# Side-chain swaps in a minibinder for the Preu3 carrier domain

The site on the carrier domain of Preu3, a non-reducing polyketide synthase from Preussia isomera, posed a mixed chemical problem. Leucine and methionine side chains lay beside acidic and polar ones, so a partner had to cover oily surface while accommodating groups that ordinarily bond to water.

Target sequence: VDYLAQVKALLHKVSDVPIDTIQKDSTLDDLGIDSLMVMEVQTEVHSEFQLTIPNKDWATLETPGKLAEYLAKTL

Starting 93-residue binder: MSEEEKRRFLIEKLEELEERAEGLPPGAREILRDFITKMFSIIKSGEMSAEVAYSEVKNFLKDFRREVKKQKVENLEELREIIEILIEFLLEN

Modelled complex:
Amino acid sequence: VDYLAQVKALLHKVSDVPIDTIQKDSTLDDLGIDSLMVMEVQTEVHSEFQLTIPNKDWATLETPGKLAEYLAKTL
Amino acid sequence: MSEEEKRRFLIEKLEELEERAEGLPPGAREILRDFITKMFSIIKSGEMSAEVAYSEVKNFLKDFRREVKKQKVENLEELREIIEILIEFLLEN
């Protein structure tokens, strides 16, 4: 499963940031994704993957690449 | 945390949000009040579950963020902090 592609689509869904501007190593902050948007991403990850990522882990998932790696390791 | 302690914490945070809702413009205020009312109802009925919490939080965040952006609401830091704490609690419990 291509988790990076799914993460980019999910981030686009929440933020309307164009998918082609979302890079593996872009910080969510640089993409303009604020704390409420991050919480929306959390709910979408739960809905899509039936996974609740602990808040302490979210602090380390600052890029699409890191989130995709987390999903690959966890799922 | 016991179920009674969890229930009390949720009620406390919802009451804090309710107080702050009065400072919002009508559109955003209505969305926040609807969420608060629904959460109180679910707590009162004893029907809270992880799936119910996630569904309600997801719908609320989608509507609220869009309305806040549309209305260009400012001075939200305290409100966002309370919302973040509540949602964090709901998604982890």
């Amino acid at each position: 499963v291509d988790y990076l592609a799914q993460v980019k689509a999910l981030l686009h869904k929440v933020s309307d940031v164009p998918i082609d501007t979302i890079q593996k190593d872009s910080t969510l902050d640089d993409l303009g994704i604020d704390s409420l948007m991050v919480m929306e991403v959390q709910t979408e990850v739960h809905s899509e993957f039936q996974l609740t990522i602990p808040n302490k882990d979210w602090a380390t998932l600052e890029t699409p690449g890191k989130l995709a790696e987390y999903l690959a390791k966890t799922l | 945390m016991s179920e009674e302690e969890k229930r009390r914490f949720l009620i406390e945070k919802l009451e804090e949000l309710e107080e702050r809702a009065e400072g919002l413009p009508p559109g955003a205020r209505e969305i926040l009040r609807d969420f608060i009312t629904k959460m109180f109802s679910i707590i009162k009925s004893g029907e809270m579950s992880a799936e119910v919490a996630y569904s309600e939080v997801k719908n609320f965040l989608k509507d609220f963020r869009r309305e806040v952006k549309k209305q260009k609401v400012e001075n939200l830091e305290e409100l966002r902090e309370i919302i973040e704490i509540l949602i964090e609690f709901l998604l982890e419990n």

All structures and binding effects were model predictions, and experiments might show otherwise. Every swap was made in the binder, on the best design so far, called the baseline. Binder helices 3 and 4 faced the target.

Design 1. Tyr54→Gly, Arg65→Leu, Ile83→Glu and Leu91→Ile were combined. Tyr54 had rested on target His46, and Arg65 had bonded to target Glu40 and the Val14 backbone; the others made only glancing contact. The swaps rendered the binder less potent in the prediction. No reliable pose emerged, and no single swap could be blamed.

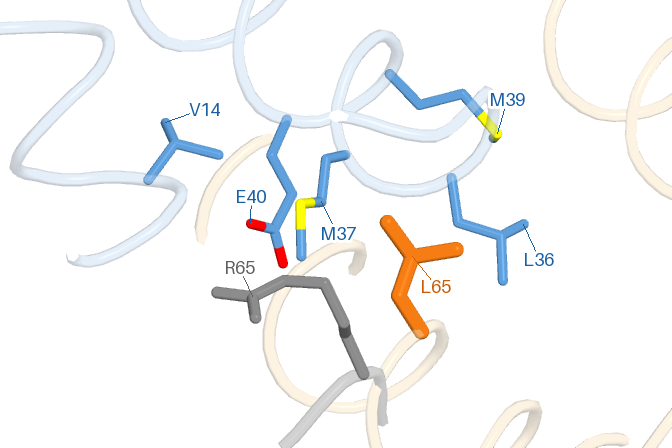
Arg65→Leu near target Val14, Met37 and Glu40, with the old side chain gray, the new one orange and target residues blue. Throughout, dashed lines are the polar contacts of just the one model drawn; the text counts only contacts that most of the models share.

Design 2. Tyr54→Gly was joined by Leu61→His and Arg65→Lys. Besides the contacts above, this altered Leu61's packing against target Met39 and Glu40. The variant's predicted grip loosened. Its placement was uncertain, and the grouping left lysine's own effect unknown.

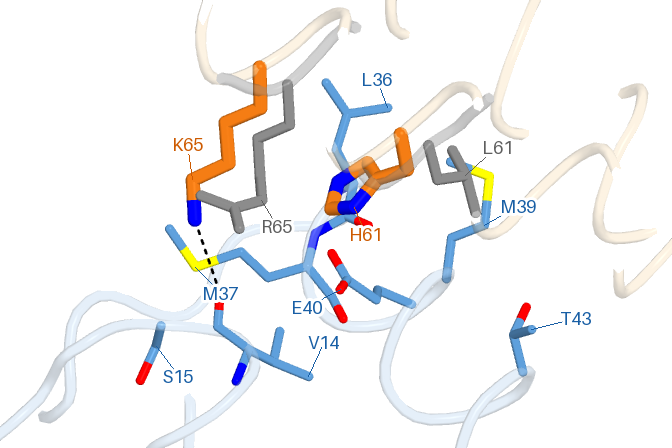
Leu61→His and Arg65→Lys near target Met37, Met39 and Glu40.

Design 3. Leu61→His alone replaced the leucine lying on target Met39 and Glu40. It left a weaker predicted binder, again without a dependable pose. A rigid, polar ring probably suited the methionine surface less well than leucine did.

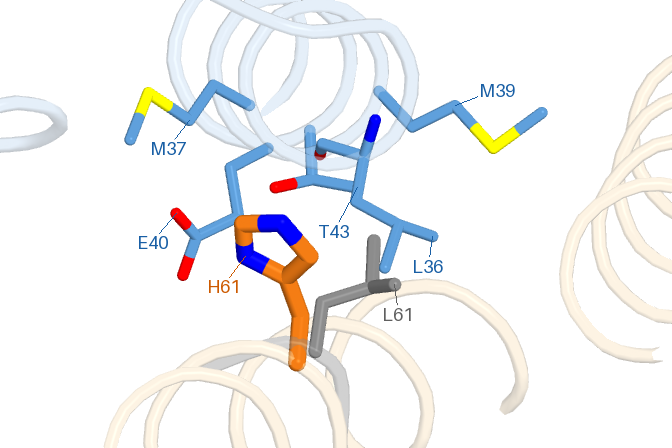
Leu61→His, laid onto the baseline pose, near target Met39 and Glu40.

Design 4. Tyr54→Thr removed the ring resting on target His46. The substitution enhanced predicted affinity and became the baseline. Threonine only grazed target His46 and Ser47, but binder Arg80 gained packing on target Met39, and binder Leu91 on target Gln42. Losing the ring may have let the helices settle more closely.

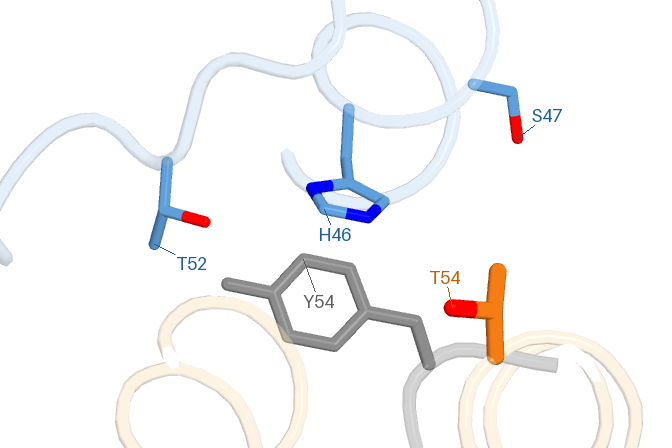
Tyr54→Thr near target His46, Ser47 and Thr52.

Design 5. Thr54→Leu, Arg80→His, Glu88→Gln and Glu92→Asp were combined. Thr54 had grazed target His46, Arg80 and Glu88 had hydrogen-bonded to target Ser35 and Asn55 respectively, and Glu92 had lain on target Thr52. The modelled interface was plausibly less stable. Leu54 packed on target His46, but those hydrogen bonds vanished and the Thr52 contact faded, losses that may together have outweighed it.

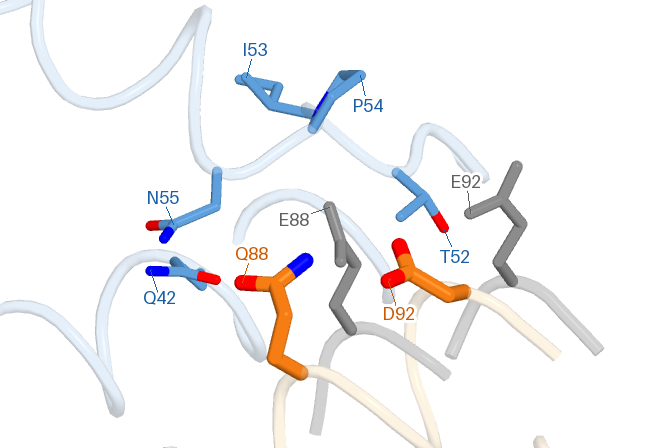
Glu88→Gln and Glu92→Asp near target Thr52, Pro54 and Asn55.

Design 6. Arg65→Gln replaced a residue that packed on target Leu36 and Met37, salt-bridged Glu40 and hydrogen-bonded the Val14 backbone. In this model, binding appeared no better or worse, and arginine stayed. Glutamine kept that packing and hydrogen-bonded to target Glu40, suggesting that a neutral donor could stand in for the charge.

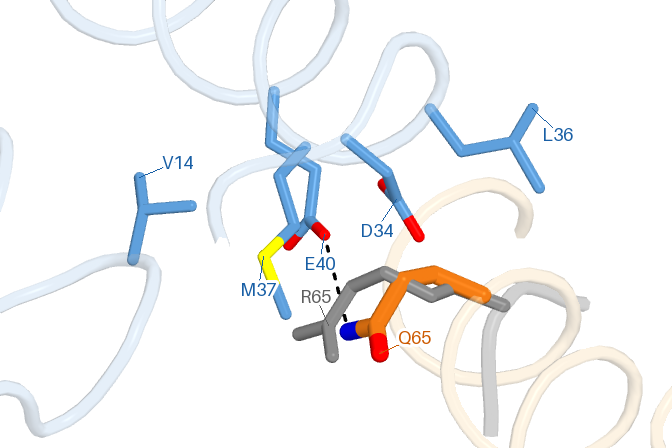
Arg65→Gln near target Leu36, Met37 and Glu40.

Design 7. Arg65→Leu, now alone, put a branched hydrocarbon in place of target Glu40's partner. It rendered the binder far less potent in the prediction, with no trustworthy pose. Unlike glutamine, leucine could offer the carboxylate no hydrogen bond, a likely cause.

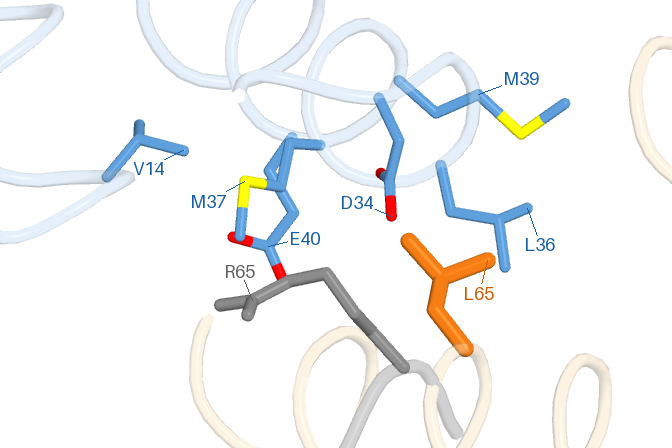
Arg65→Leu near target Val14, Met37 and Glu40.

Design 8. Lys58→Glu, Arg80→Leu, Glu84→Phe and Glu88→Asp were combined. Lys58 had salt-bridged target Glu44, Arg80 had bonded to target Ser35, and both glutamates had bonded to target Asn55. The predicted grip loosened greatly, and no clear pose remained. Repulsion from target Glu44 and lost hydrogen bonds were possible, inseparable causes.

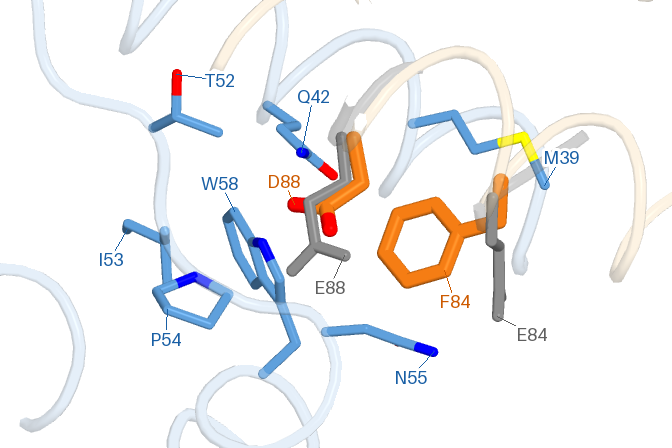
Glu88→Asp and Glu84→Phe near target Met39, Pro54 and Asn55.

Design 9. Arg65→Met placed a flexible, nonpolar chain where arginine had met target Met37 and Glu40. It left a much weaker predicted binder that could not be placed reliably. With the leucine and glutamine results, this suggested that the position needed a hydrogen-bond donor as well as reach.

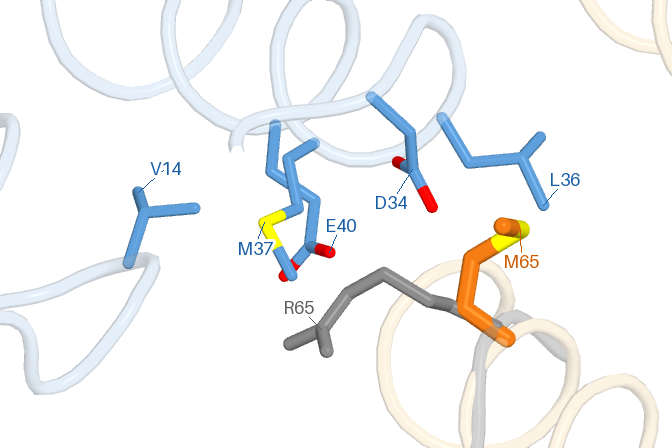
Arg65→Met, laid onto the baseline pose, near target Leu36, Met37 and Glu40.

Design 10. Ala50→Ser, Lys62→Arg and Glu92→Ser were combined. Ala50 had lacked a steady contact, Lys62 had brushed target Glu40, and Glu92 had packed on target Thr52. The substitutions enhanced predicted affinity and were all carried forward. The new residues only skimmed target His46, Glu40 and Thr52 respectively, so contacts did not explain the gain.

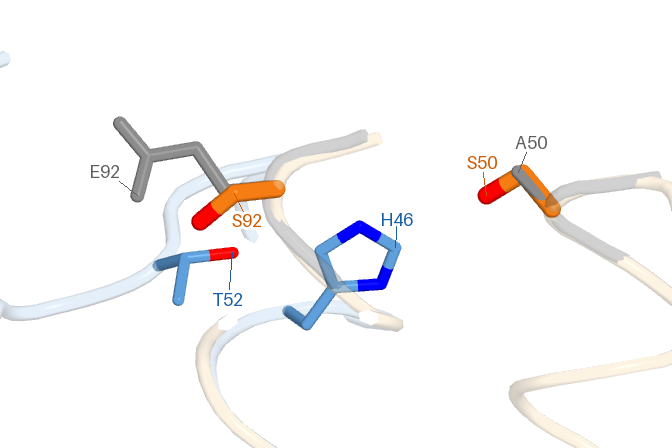
Glu92→Ser and Ala50→Ser near target His46 and Thr52.

Design 11. Arg80→Lys altered a residue that hydrogen-bonded to target Ser35 and packed on Met39. The modelled interface was plausibly more stable, and this became the baseline. Lysine kept both contacts and added target Leu36, which binder Phe64 now also covered. Its slimmer tip perhaps fitted this hydrophobic patch better while still donating a hydrogen bond.

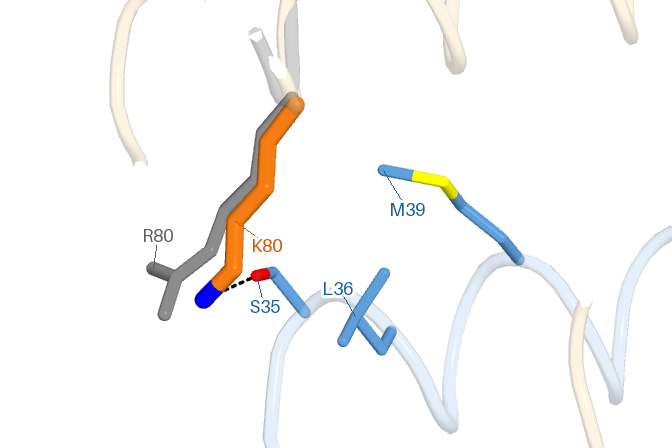
Arg80→Lys near target Ser35, Leu36 and Met39.

Design 12. Thr54→Arg lengthened a residue lightly touching target Thr43, His46 and Ser47. In this model, binding appeared no better or worse, and threonine stayed. Arginine only brushed target His46, suggesting that a flexible chain was tolerated but added little.

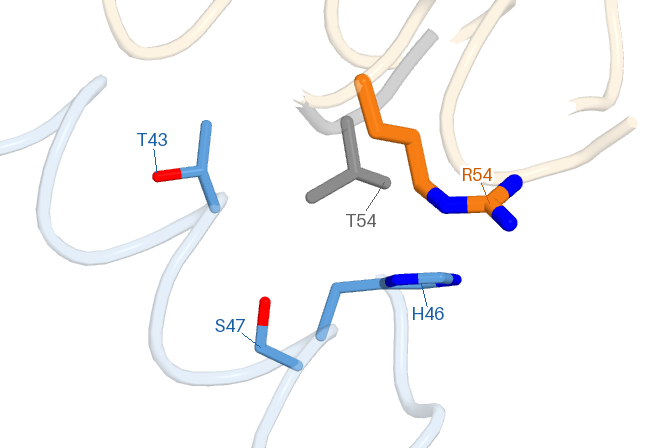
Thr54→Arg near target Thr43, His46 and Ser47.

Design 13. Thr54→Asp, Glu84→Met, Ile85→Asp and Leu86→Phe were combined. Thr54 had grazed target His46 and Ser47, Glu84 had packed on target Met39 and Asn55, Ile85 had brushed Asn55, and Leu86 had lacked steady contact. The swaps rendered the binder more potent in the prediction and formed the new baseline. Binder Asp54, Asp85 and Ser50 hydrogen-bonded to target His46, Asn55 and Gln50 respectively. Met84 kept glutamate's contacts without its charge, and Phe86 made no steady contact. The new bonds and an oilier neighbour for target Met39 may both have helped, though no swap was isolated.

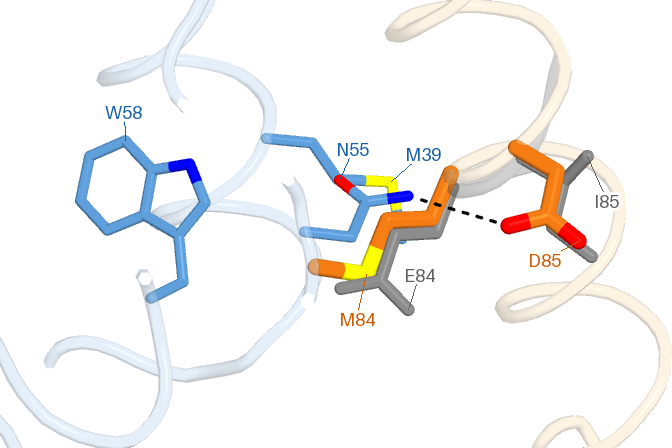
Glu84→Met and Ile85→Asp near target Met39, Asn55 and Trp58.

Design 14. Leu61→Tyr, Val68→Arg, Ile83→Leu and Met84→His were combined. Val68 had brushed target Leu36, and the others had packed on target Met39. The predicted grip loosened sharply. Arg68 gained a salt bridge to target Asp34 and the Met39 contacts persisted, but binder Ser50, Lys58 and Arg65 each lost contacts. Polar rings around target Met39 may have disturbed the fit, consistent with design 3.

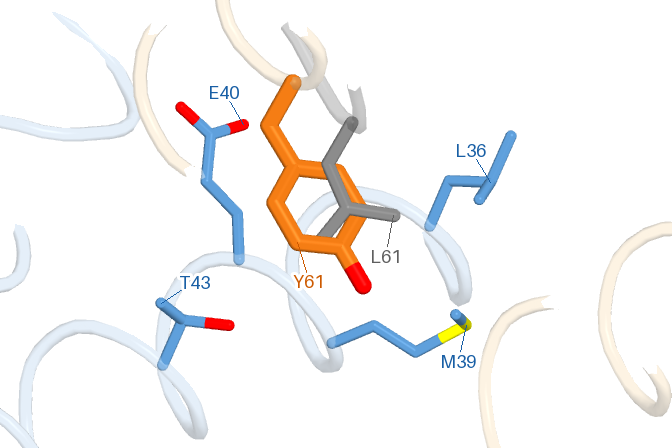
Leu61→Tyr near target Met39, Glu40 and Thr43.

Design 15. Lys58→Leu replaced a residue that bonded to target Glu44 and Ser47 but lay near the like-charged target Lys13. It left an equally good predicted binder and was not kept. Leucine packed on target Glu40, Thr43 and Glu44, so packing and relief from repulsion may have offset the lost bonds.

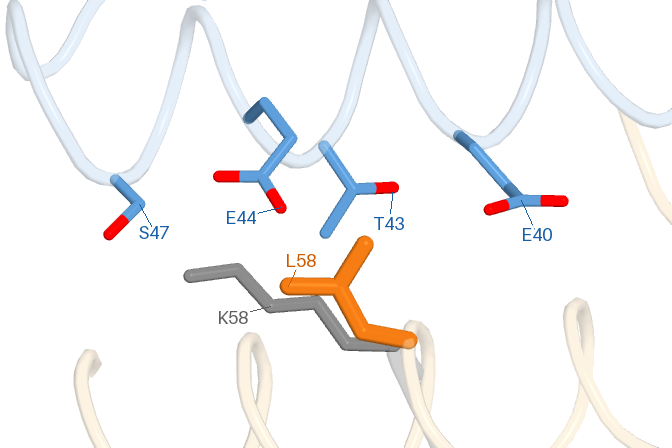
Lys58→Leu near target Glu40, Thr43, Glu44 and Ser47.

Design 16. Ser50→Ala, Arg62→Met, Ile83→Gln and Leu91→Met were combined. Ser50 had bonded to target Gln50, Arg62 had skimmed target Glu40, Ile83 had packed on target Met39, and Leu91 on target Thr43, His46 and Thr52. The substitutions greatly reduced predicted affinity, and the pose was unresolved. Disturbed packing at binder positions 83 and 91 was one possible cause.

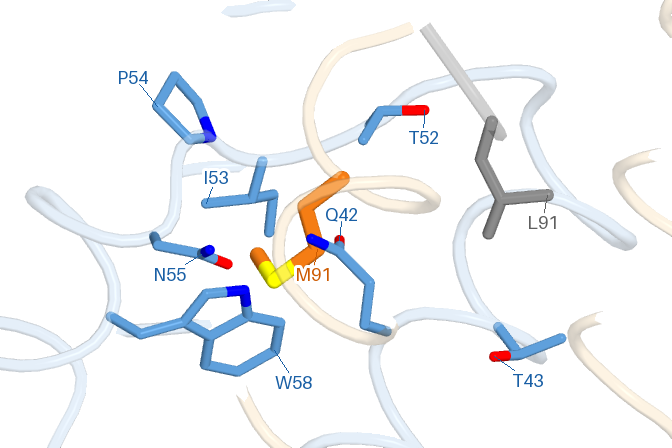
Leu91→Met, laid onto the baseline pose, near target Gln42, Thr43 and Thr52.

Design 17. Glu30→Ser changed a helix 2 residue with no steady target contact. The modelled interface was plausibly as stable as before, and the baseline stood. Serine likewise made no lasting contact, which probably explained the indifference.

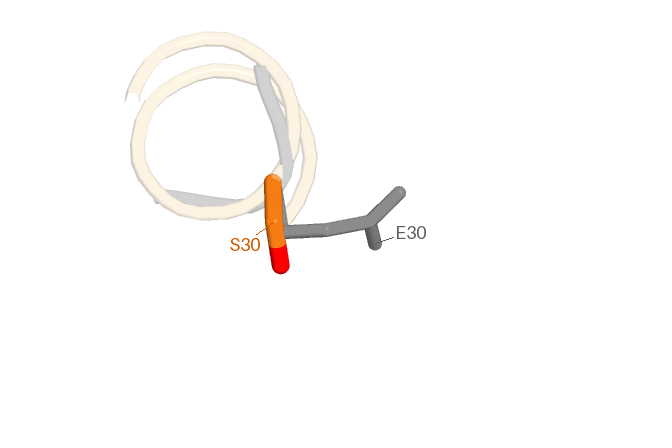
Glu30→Ser, with no target residue close enough to be drawn.

Design 18. Val57→Thr introduced a hydroxyl where valine packed on target Thr43. In this model, binding appeared no better or worse, and valine stayed. Threonine kept the packing, presumably because the two share a branched shape.

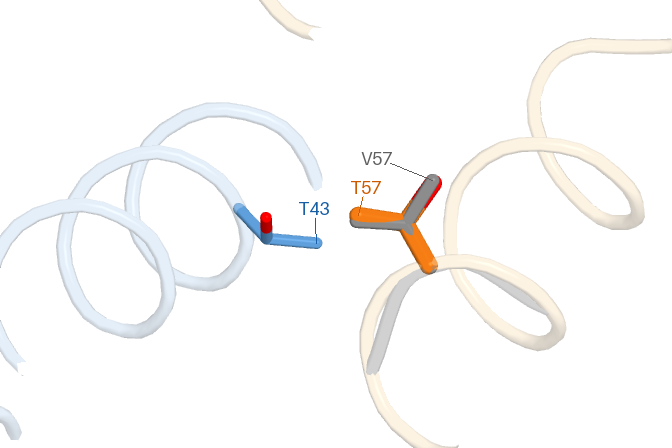
Val57→Thr beside target Thr43.

Design 13 was the best overall, with a confidently modelled interface and far better predicted binding than the start. It combined the swaps retained from designs 10, 11 and 13.

Final binder: MSEEEKRRFLIEKLEELEERAEGLPPGAREILRDFITKMFSIIKSGEMSSEVADSEVKNFLRDFRREVKKQKVENLEELKEIIMDFIEFLLSN

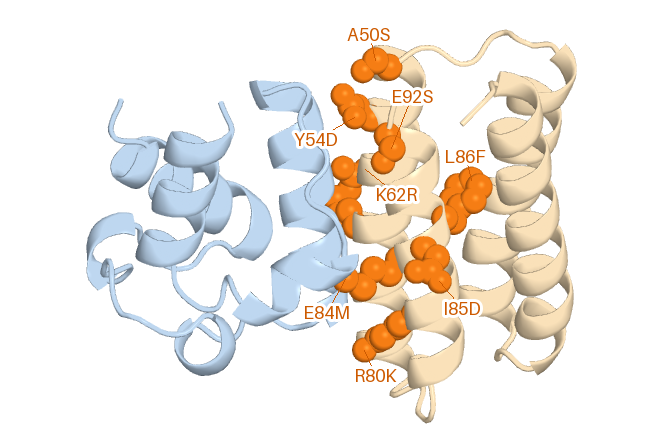
The final complex, with the target pale blue, the binder pale orange and side chains differing from the start as orange spheres.

The predictions favored a hydrophobic centre with a hydrogen-bonding rim. Binder Leu61, Ile83, Met84 and Ile87 covered target Met39, Phe64 covered target Leu36, and Leu91 lay against target Thr43, His46 and Thr52. Binder position 65 needed a long hydrogen-bond donor for target Glu40, either arginine or glutamine, and lysine was preferred to arginine at 80, beside target Ser35. The best design also paired binder Asp54 with target His46, Ser50 with target Gln50, and Asp85 and Glu88 with target Asn55, although these bonds were never tested singly. Binder position 57 accepted valine or threonine, and 58 lysine or leucine. The clearest choices to avoid, by these predictions, were a nonpolar side chain at 65, histidine at 61 and tyrosine at 54.